Binder design against a Pseudomonadota cupin

The target is a cupin from Pseudomonadota: MTHALDIPIPLVGMRPDREPDFVIGTPDRPYMLRWFVLPRNETFNIYYHVVMRDDDDRALHDHPWPSFSIMMKGQMREITPNGPRVIRAGECVYRGPDFSHRLELIDGAPAETLFITGPKVRDWGFHCPKGWVHWRDFVEPDSTGEIGRGCGEMA

Starting binder: MSKEKFKEYAELFEEVWEKYNGQIVTDEVILEIVKEFLDVVKDDPDFKKSVYGGYDDEDDDSIYAPE

Backbone model:
């Protein structure tokens, strides 16, 4: 019998004891460090995150999948259409793919989460004053996590 | 897996997490949560197909999406 669920879980300490599997941002200015707890797949993923920078503050964004986030360490401010709240260690949040928000670090302190996603059900993007902008049109395509065209204010 | 099925799993994660509410989050707690999620999903046909069915899908650009 195959022990398919004996996936090596690389967690040593709170943060995995290896390099991130994926980095959003640039190596010298990372935005989000992402480790795959399971082999990445199309239906159900578990990531460990270290959030290093605020989300882009020019617009709220939505998501390609439903998600469940568990704040493992630290805290973040969540800005939503209905106002801000603070999410602290020990709290968890379910978000549907249509939910729009942005997350800010408090006092610039990195936060750590366990982040669970379902399957991709849509493309995601940013809610700009003139309408929804696909993420590839909003962010810098050659520098993941760098400032791009945003809502078109720089074009 | 459906959005409704995923929400059920999120509720199960929350139930496990709440056992440790008010305690310091440790590596042991994280591992227990992950193991319990894996136990819940291991028999789900959609999960089995994705993880064990020879999956090698680099076309899914949702990896670029933040929280």
């Amino acid at each position: 019998m195959t022990h398919a669920l004996d996936i090596p879980i690389p967690l040593v300490g709170m943060r995995p004891d290896r390099e991130p599997d994926f980095v959003i941002g640039t190596p010298d200015r990372p935005y989000m460090l992402r480790w795959f707890v399971l082999p990445r797949n199309e239906t159900f993923n578990i990531y460990y995150h270290v959030v290093m920078r605020d989300d882009d503050d020019r617009a709220l964004h939505d998501h390609p999948w439903p998600s469940f986030s568990i704040m493992m360490k630290g805290q973040m401010r969540e800005i939503t259409p209905n106002g801000p709240r603070v999410i602290r260690a020990g709290e968890c949040v379910y978000r549907g793919p249509d939910f729009s928000h942005r997350l800010e670090l408090i006092d610039g302190a990195p936060a750590e989460t366990l982040f669970i996603t379902g399957p991709k059900v849509r493309d995601w993007g940013f809610h700009c004053p003139k309408g929804w902008v696909h993420w590839r049109d909003f962010v810098e395509p050659d520098s993941t996590g760098e400032i791009g065209r945003g809502c078109g204010e720089m074009a | 897996m459906s959005k409704e099925k995923f929400k059920e799993y999120a509720e199960l994660f929350e139930e496990v997490w709440e056992k440790y509410n008010g305690q310091i989050v440790t590596d042991e707690v994280i591992l227990e949560i992950v193991k319990e999620f894996l136990d819940v999903v291991k028999d789900d046909p959609d999960f089995k197909k994705s993880v064990y069915g020879g999956y090698d899908d680099e076309d899914d650009d949702s990896i670029y999406a933040p929280e």

All structures and binding outcomes here come from computation, and none has been measured.

The first candidate carries Y52F and Y55W. Binder Y52 has no stable target contact, and Y55, in a loop, rests against target E42. According to the structural model, the pair leaves binding unaffected. W55 spreads across target R40, N41 and E42, but binder D60 and S62 lose hydrogen bonds to R40, perhaps cancelling any gain. The starting binder remains the template, the best design so far.

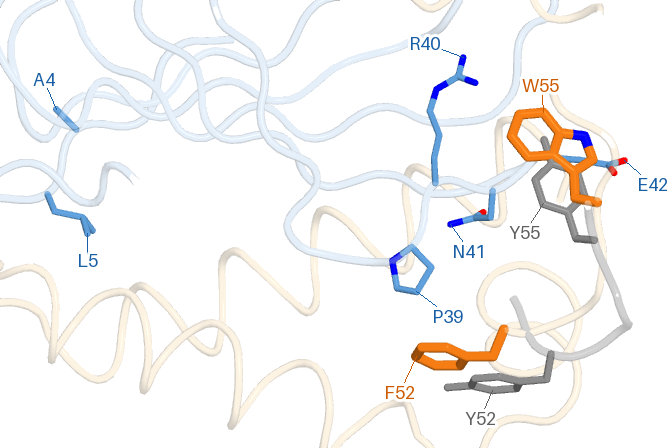
Y55W and Y52F near target R40, N41 and E42, with old side chains gray, new ones orange and target residues blue. Throughout, dashed lines are the polar contacts of just the one model drawn; only those that persist from model to model count as bonds in the text.

Next come E14S in helix 1, where glutamate touches target F68, and I30L in helix 2, where isoleucine meets target M14 and M72. Were the binder to take on both, the predicted result would be no change in binding. S14 still meets F68, and L30 adds target Y48 and L114, suggesting that either aliphatic shape fits this hydrophobic patch. Neither is kept.

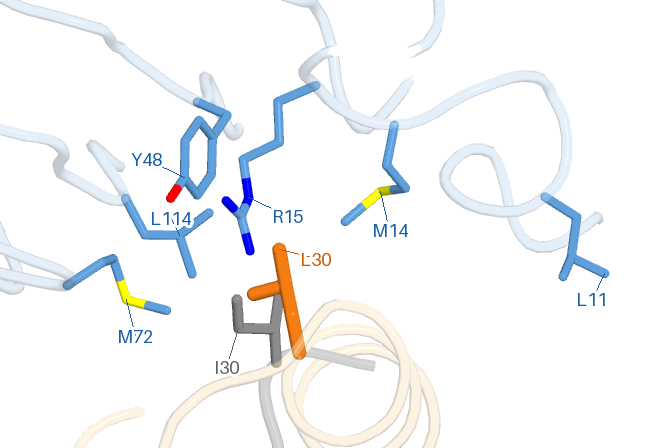
I30L among target M14, Y48, M72 and L114.

Y55W is now paired with D60N. Binder Y55 contacts target E42, while D60 forms a salt bridge and a backbone hydrogen bond with target R40. For this variant, we'd expect binding on par with the template's. W55 again covers target R40 to E42, and N60 only grazes R40. The salt bridge may be dispensable, or the larger ring may compensate. The template stands.

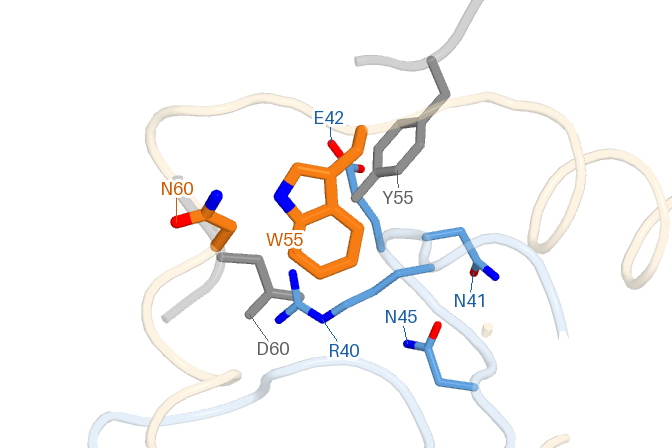
Y55W and D60N near target R40, N41 and E42, with the old binder laid onto the new pose.

K3E reverses a charge early in helix 1, where lysine lies against target P97. In the model, this substitution greatly increases binding. E3 contacts target P66 and hydrogen-bonds to target Y94. Farther away, binder N21 gains a hydrogen bond to the backbone of target G90, and binder D27 a salt bridge with target R15. Glutamate can accept a bond from the tyrosine hydroxyl, which may help seat the helices. This candidate becomes the template.

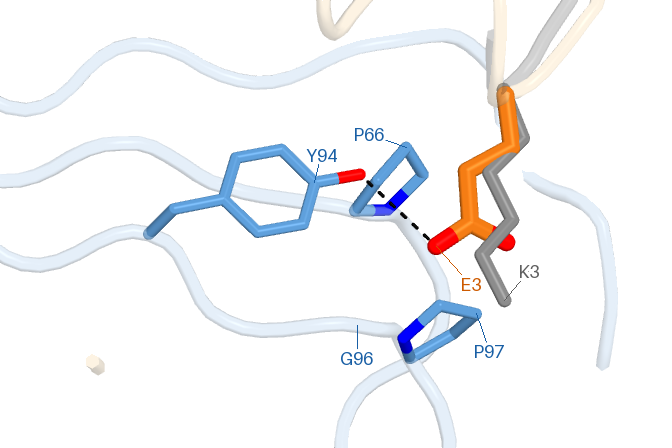
K3E beside target P66, Y94 and P97.

The next candidate combines E3K with D61P. Binder E3 engages target P66 and Y94, while D61, in the C-terminal tail, touches target W135 and forms salt bridges with K120 and R136. Adopting both would bring a large predicted loss of binding. K3 moves to target V121, and P61 retains only W135. Undoing K3E probably hurts, and the missing salt bridges may add to the cost. Both are discarded.

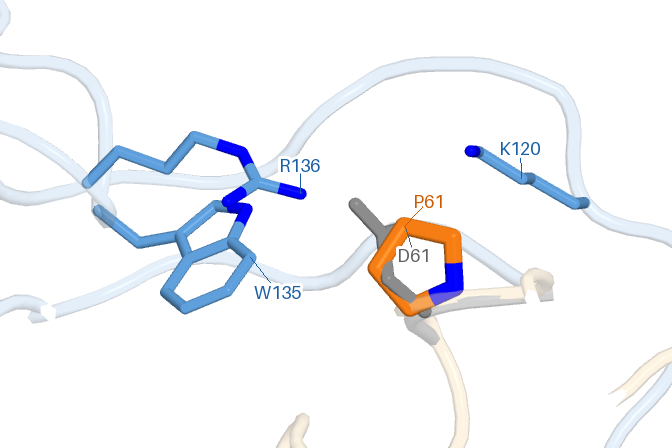
D61P beside target K120, W135 and R136.

A10S and E14K alter helix 1, where both original residues touch target F68 and E14 also reaches target C92. We'd expect this variant to bind about as well as the template, which stays. S10 and K14 both remain against F68, so this contact seems indifferent to a small hydroxyl or a reversed charge.

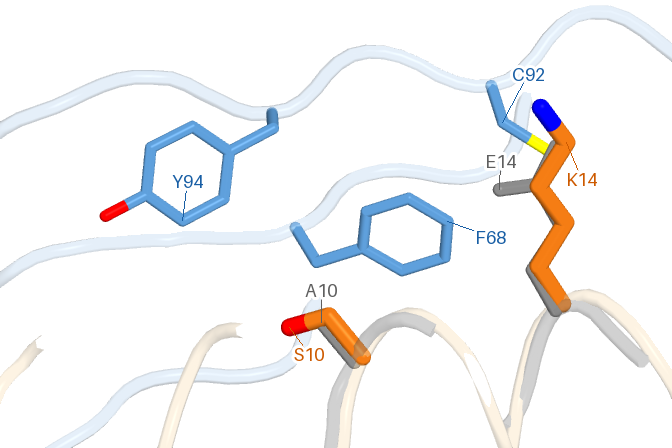
A10S and E14K near target F68, C92 and Y94.

V25Y changes a loop residue touching target M72, and E67Q changes the binder's last residue. E67 sits against target M32 and F115, hydrogen-bonding to H49, S69 and T113 through its side chain and to H61, H63 and H101 through its backbone. According to the model, the pair increases binding. Y25 stays on M72, and Q67 keeps everything except the S69 bond. Binder Y52 gains a hydrogen bond to the backbone of target P8, while binder W17 and N21 lose theirs to target G90. A ring may cover the methionine better, or the pocket may prefer a neutral amide, but the effects cannot be separated. Both join K3E in the template.

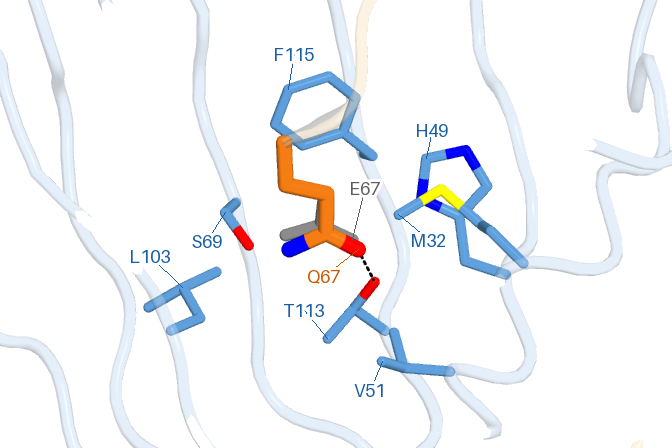
E67Q among target M32, H49, S69, T113 and F115.

E32K replaces a helix 2 glutamate that has no lasting contact with the target. Were the binder to take it on, predicted binding would not change. K32 finds no partner either, which probably explains why its charge matters little. It is not retained.

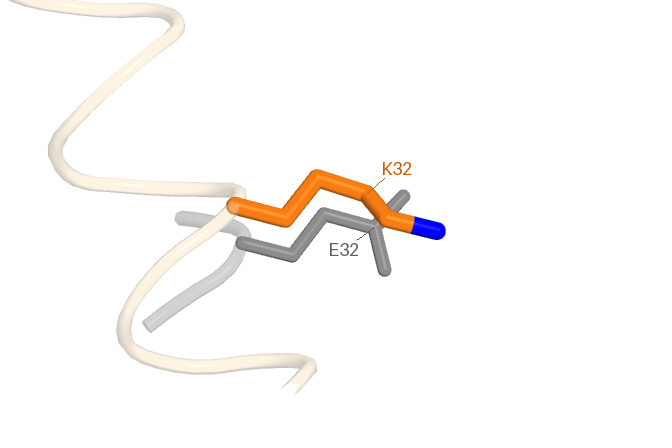
E32K, with no target residue close enough to draw.

K7P and Y25E replace a helix 1 lysine resting on target Y94 and the loop tyrosine on target M72. For this variant, we'd expect binding to be far weaker than the template's. P7 still touches Y94, but E25 loses its hold on the target. Proline may distort the helix, and a carboxylate is a poor partner for methionine, so either could be responsible. Both are dropped.

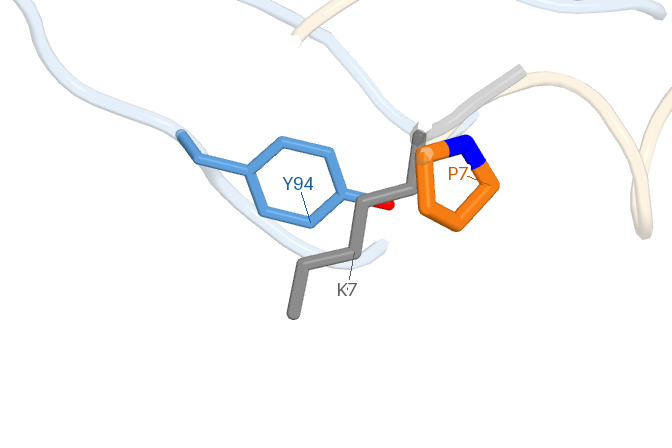
K7P beside target Y94.

S50A removes a helix 3 hydroxyl that hydrogen-bonds to target T43. The model shows binding essentially unaffected. A50 bonds to T43 through its backbone instead, apparently making the hydroxyl unnecessary. The template keeps serine.

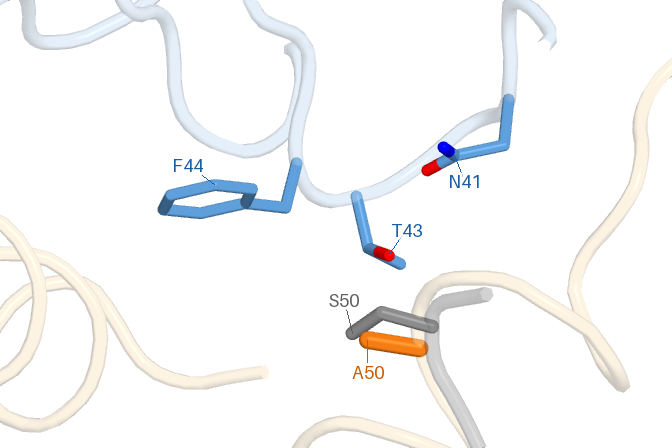
S50A near target N41, T43 and F44.

K48L, also in helix 3, replaces a lysine that just brushes target L5 and I7. Making this substitution would leave predicted binding much as it is. L48 only skims I7, probably too distant to bury its hydrophobic surface, and is not kept.

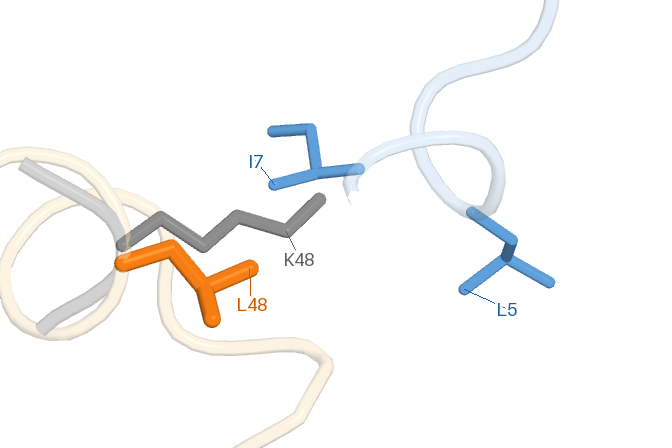
K48L near target L5 and I7.

K7L comes with Y64Q. Binder K7 lies on target Y94, and Y64, in the tail, meets target F22 and W135. Here we'd expect binding to match the template's. L7 preserves the Y94 contact, while Q64 keeps W135 and trades F22 for target T144. Neither the charge nor the ring appears essential, and the template is unchanged.

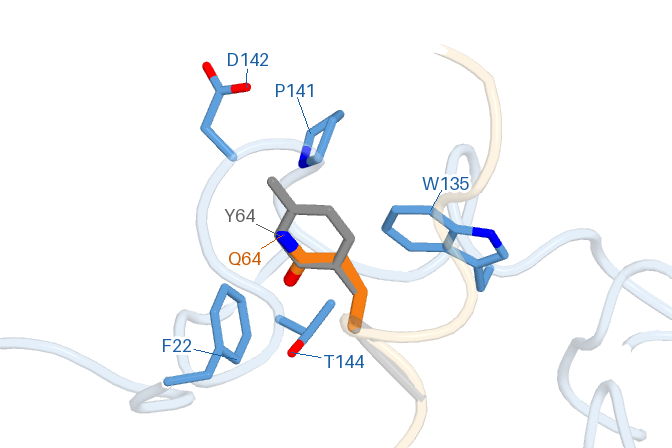
Y64Q near target F22, W135 and T144.

F6M and F37Y follow. Binder F6, in helix 1, nestles among target F44, P66, S67, Y94, I116, T117 and G118, and binder F37, in helix 2, touches F44. According to the model, the pair sharply decreases binding. The binder shifts, leaving M6 against only target P119, while Y37 stays on F44. Losing the ring at position 6 plausibly unseats helix 1, though the added hydroxyl could contribute. The candidate is set aside.

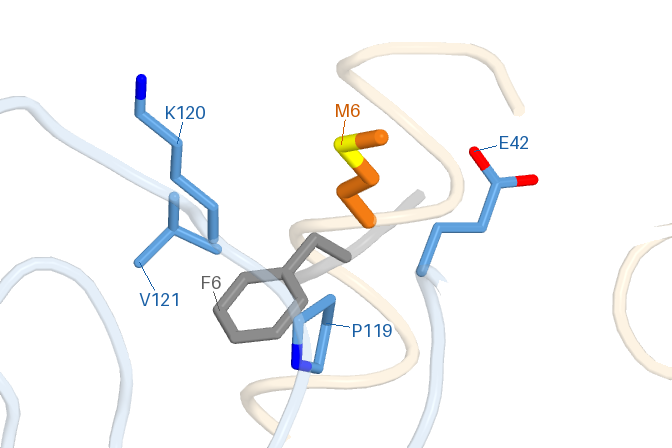
F6M near target E42, P119, K120 and V121, with the old binder laid onto the new pose.

I63L reshapes a tail residue that contacts target F22, F36 and R40 and makes a backbone hydrogen bond to target R34. Were the binder to adopt it, the computed result would be no change in binding. L63 keeps all these partners, suggesting that the position of the branch matters little. Isoleucine stays.

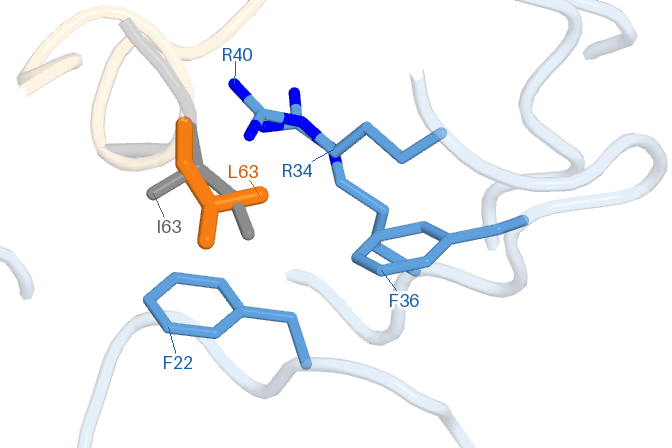
I63L among target F22, R34, F36 and R40.

F6M is next combined with D59N. Binder F6 fills its site between target F44, P66, Y94 and I116, while tail residue D59 scarcely reaches target K120. We'd expect much weaker binding than the template's. M6 retains most of the site but loses F44 and Y94, and N59 has no stable contact. Both candidates containing F6M fare badly, pointing to a need for aromatic contact here, although neither tests it alone. The template holds.

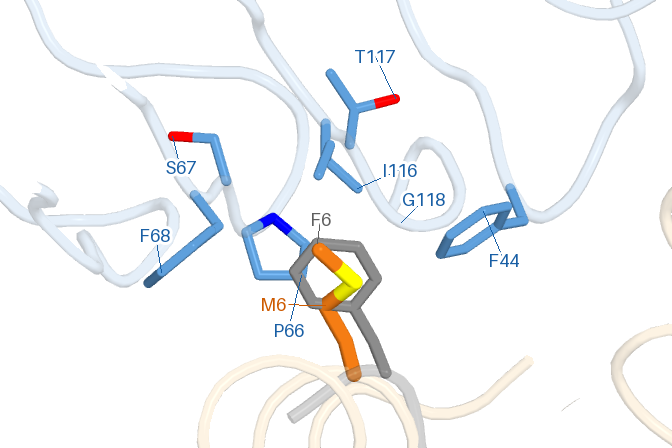
F6M among target F44, P66, S67 and I116.

K42L and D61M replace a loop lysine touching target I9 and the tail aspartate that pairs with target K120 and R136 beside W135. Taking on both would mean a loss of predicted binding. L42 hardly reaches I9, and M61 keeps W135 without the salt bridges. As with D61P, the missing charge is a plausible cause, but the accompanying substitution leaves this uncertain. Neither goes forward.

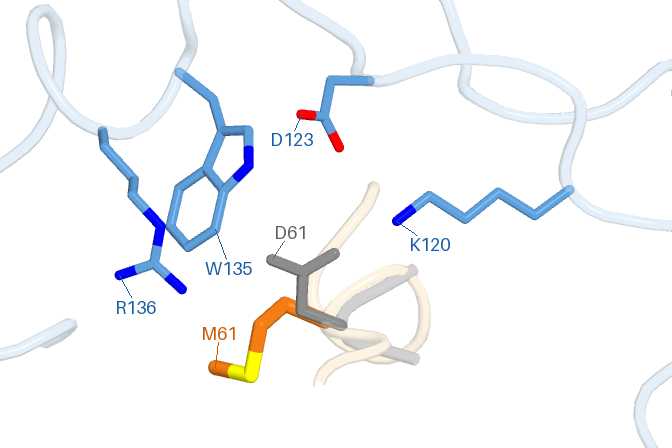
D61M near target K120, D123, W135 and R136.

K42G and S50A remove the binder side chains that meet target I9 and T43, respectively. Expected binding for this variant is level with the template's, and it is not adopted. G42 loses I9, while A50 holds T43 through its backbone. The I9 contact seems expendable, which makes D61M the likelier cause of the preceding loss.

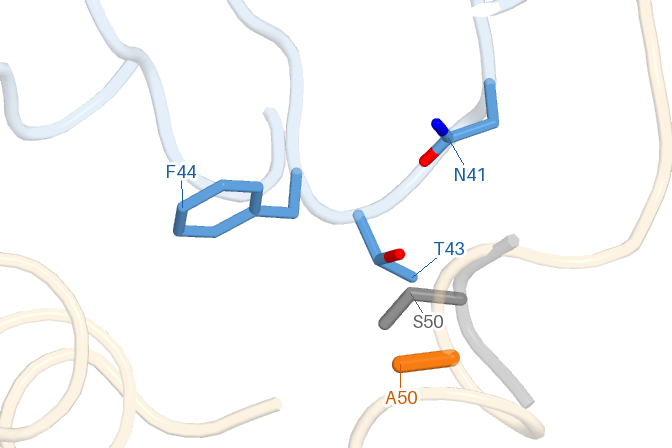
S50A beside target N41, T43 and F44.

Q67L replaces the terminal glutamine, which lies against target M32 and F115 and hydrogen-bonds to target H49 and T113. According to the model, binding is unaffected. L67 gives up the side-chain bonds, adds target L103 and keeps the backbone bonds to target H61, H63 and H101. Hydrophobic contact may offset the polar loss, or the backbone may supply most of the grip. Glutamine stays.

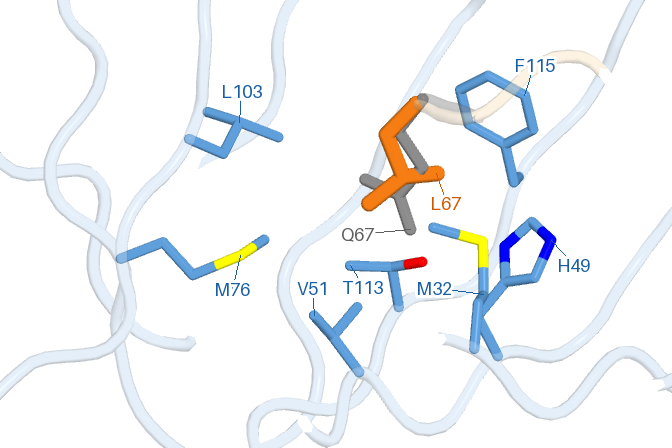
Q67L among target M32, H49, L103 and F115.

D39E lengthens a helix 2 side chain with no persistent target partner. Were the binder to carry it, we'd predict no change in binding. E39 also stays clear of the target, so the extra length likely has nothing to act on. It is not kept.

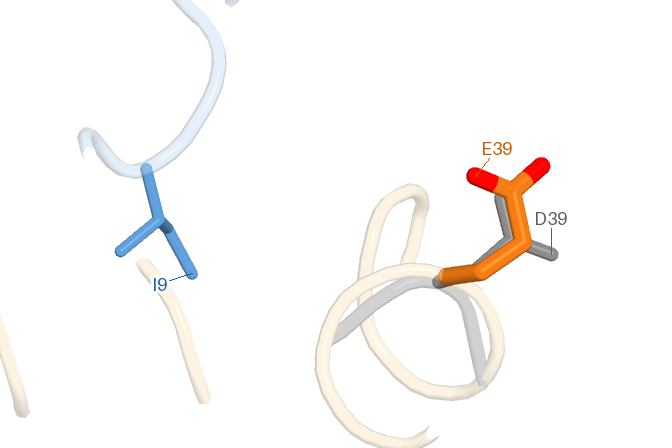
D39E with target I9.

The best design overall carries K3E, V25Y and E67Q. Its modelled interface is confident, and it is predicted to bind far better than the starting binder.

Final binder: MSEEKFKEYAELFEEVWEKYNGQIYTDEVILEIVKEFLDVVKDDPDFKKSVYGGYDDEDDDSIYAPQ

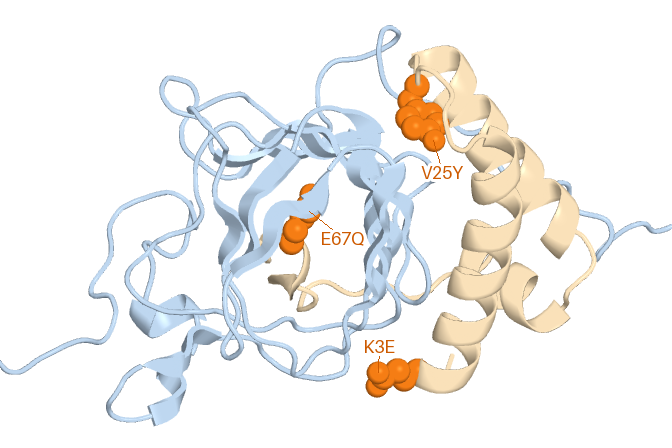
The final complex, with the target pale blue, the binder pale orange and the side chains changed by K3E, V25Y and E67Q as orange spheres.

The predictions favor a binder whose first helix places glutamate rather than lysine at position 3, near target P66 and Y94, and phenylalanine at position 6, against target F44, Y94 and I116. They also favor Y25, on target M72, together with Q67, although only K3E shows a gain in isolation.

In the tail, the models appear to prefer an acidic residue at position 61, facing target K120 and R136. Position 67 bonds to the target's histidine cluster through its backbone and accepts glutamine or leucine, while positions 30 and 63 accept isoleucine or leucine on their hydrophobic patches. The peripheral changes at binder positions 32, 39, 48 and 50 offer no predicted gain. The substitutions to avoid, each seen only in pairs, are methionine at 6, loss of the charge at 61, and proline at 7 together with glutamate at 25.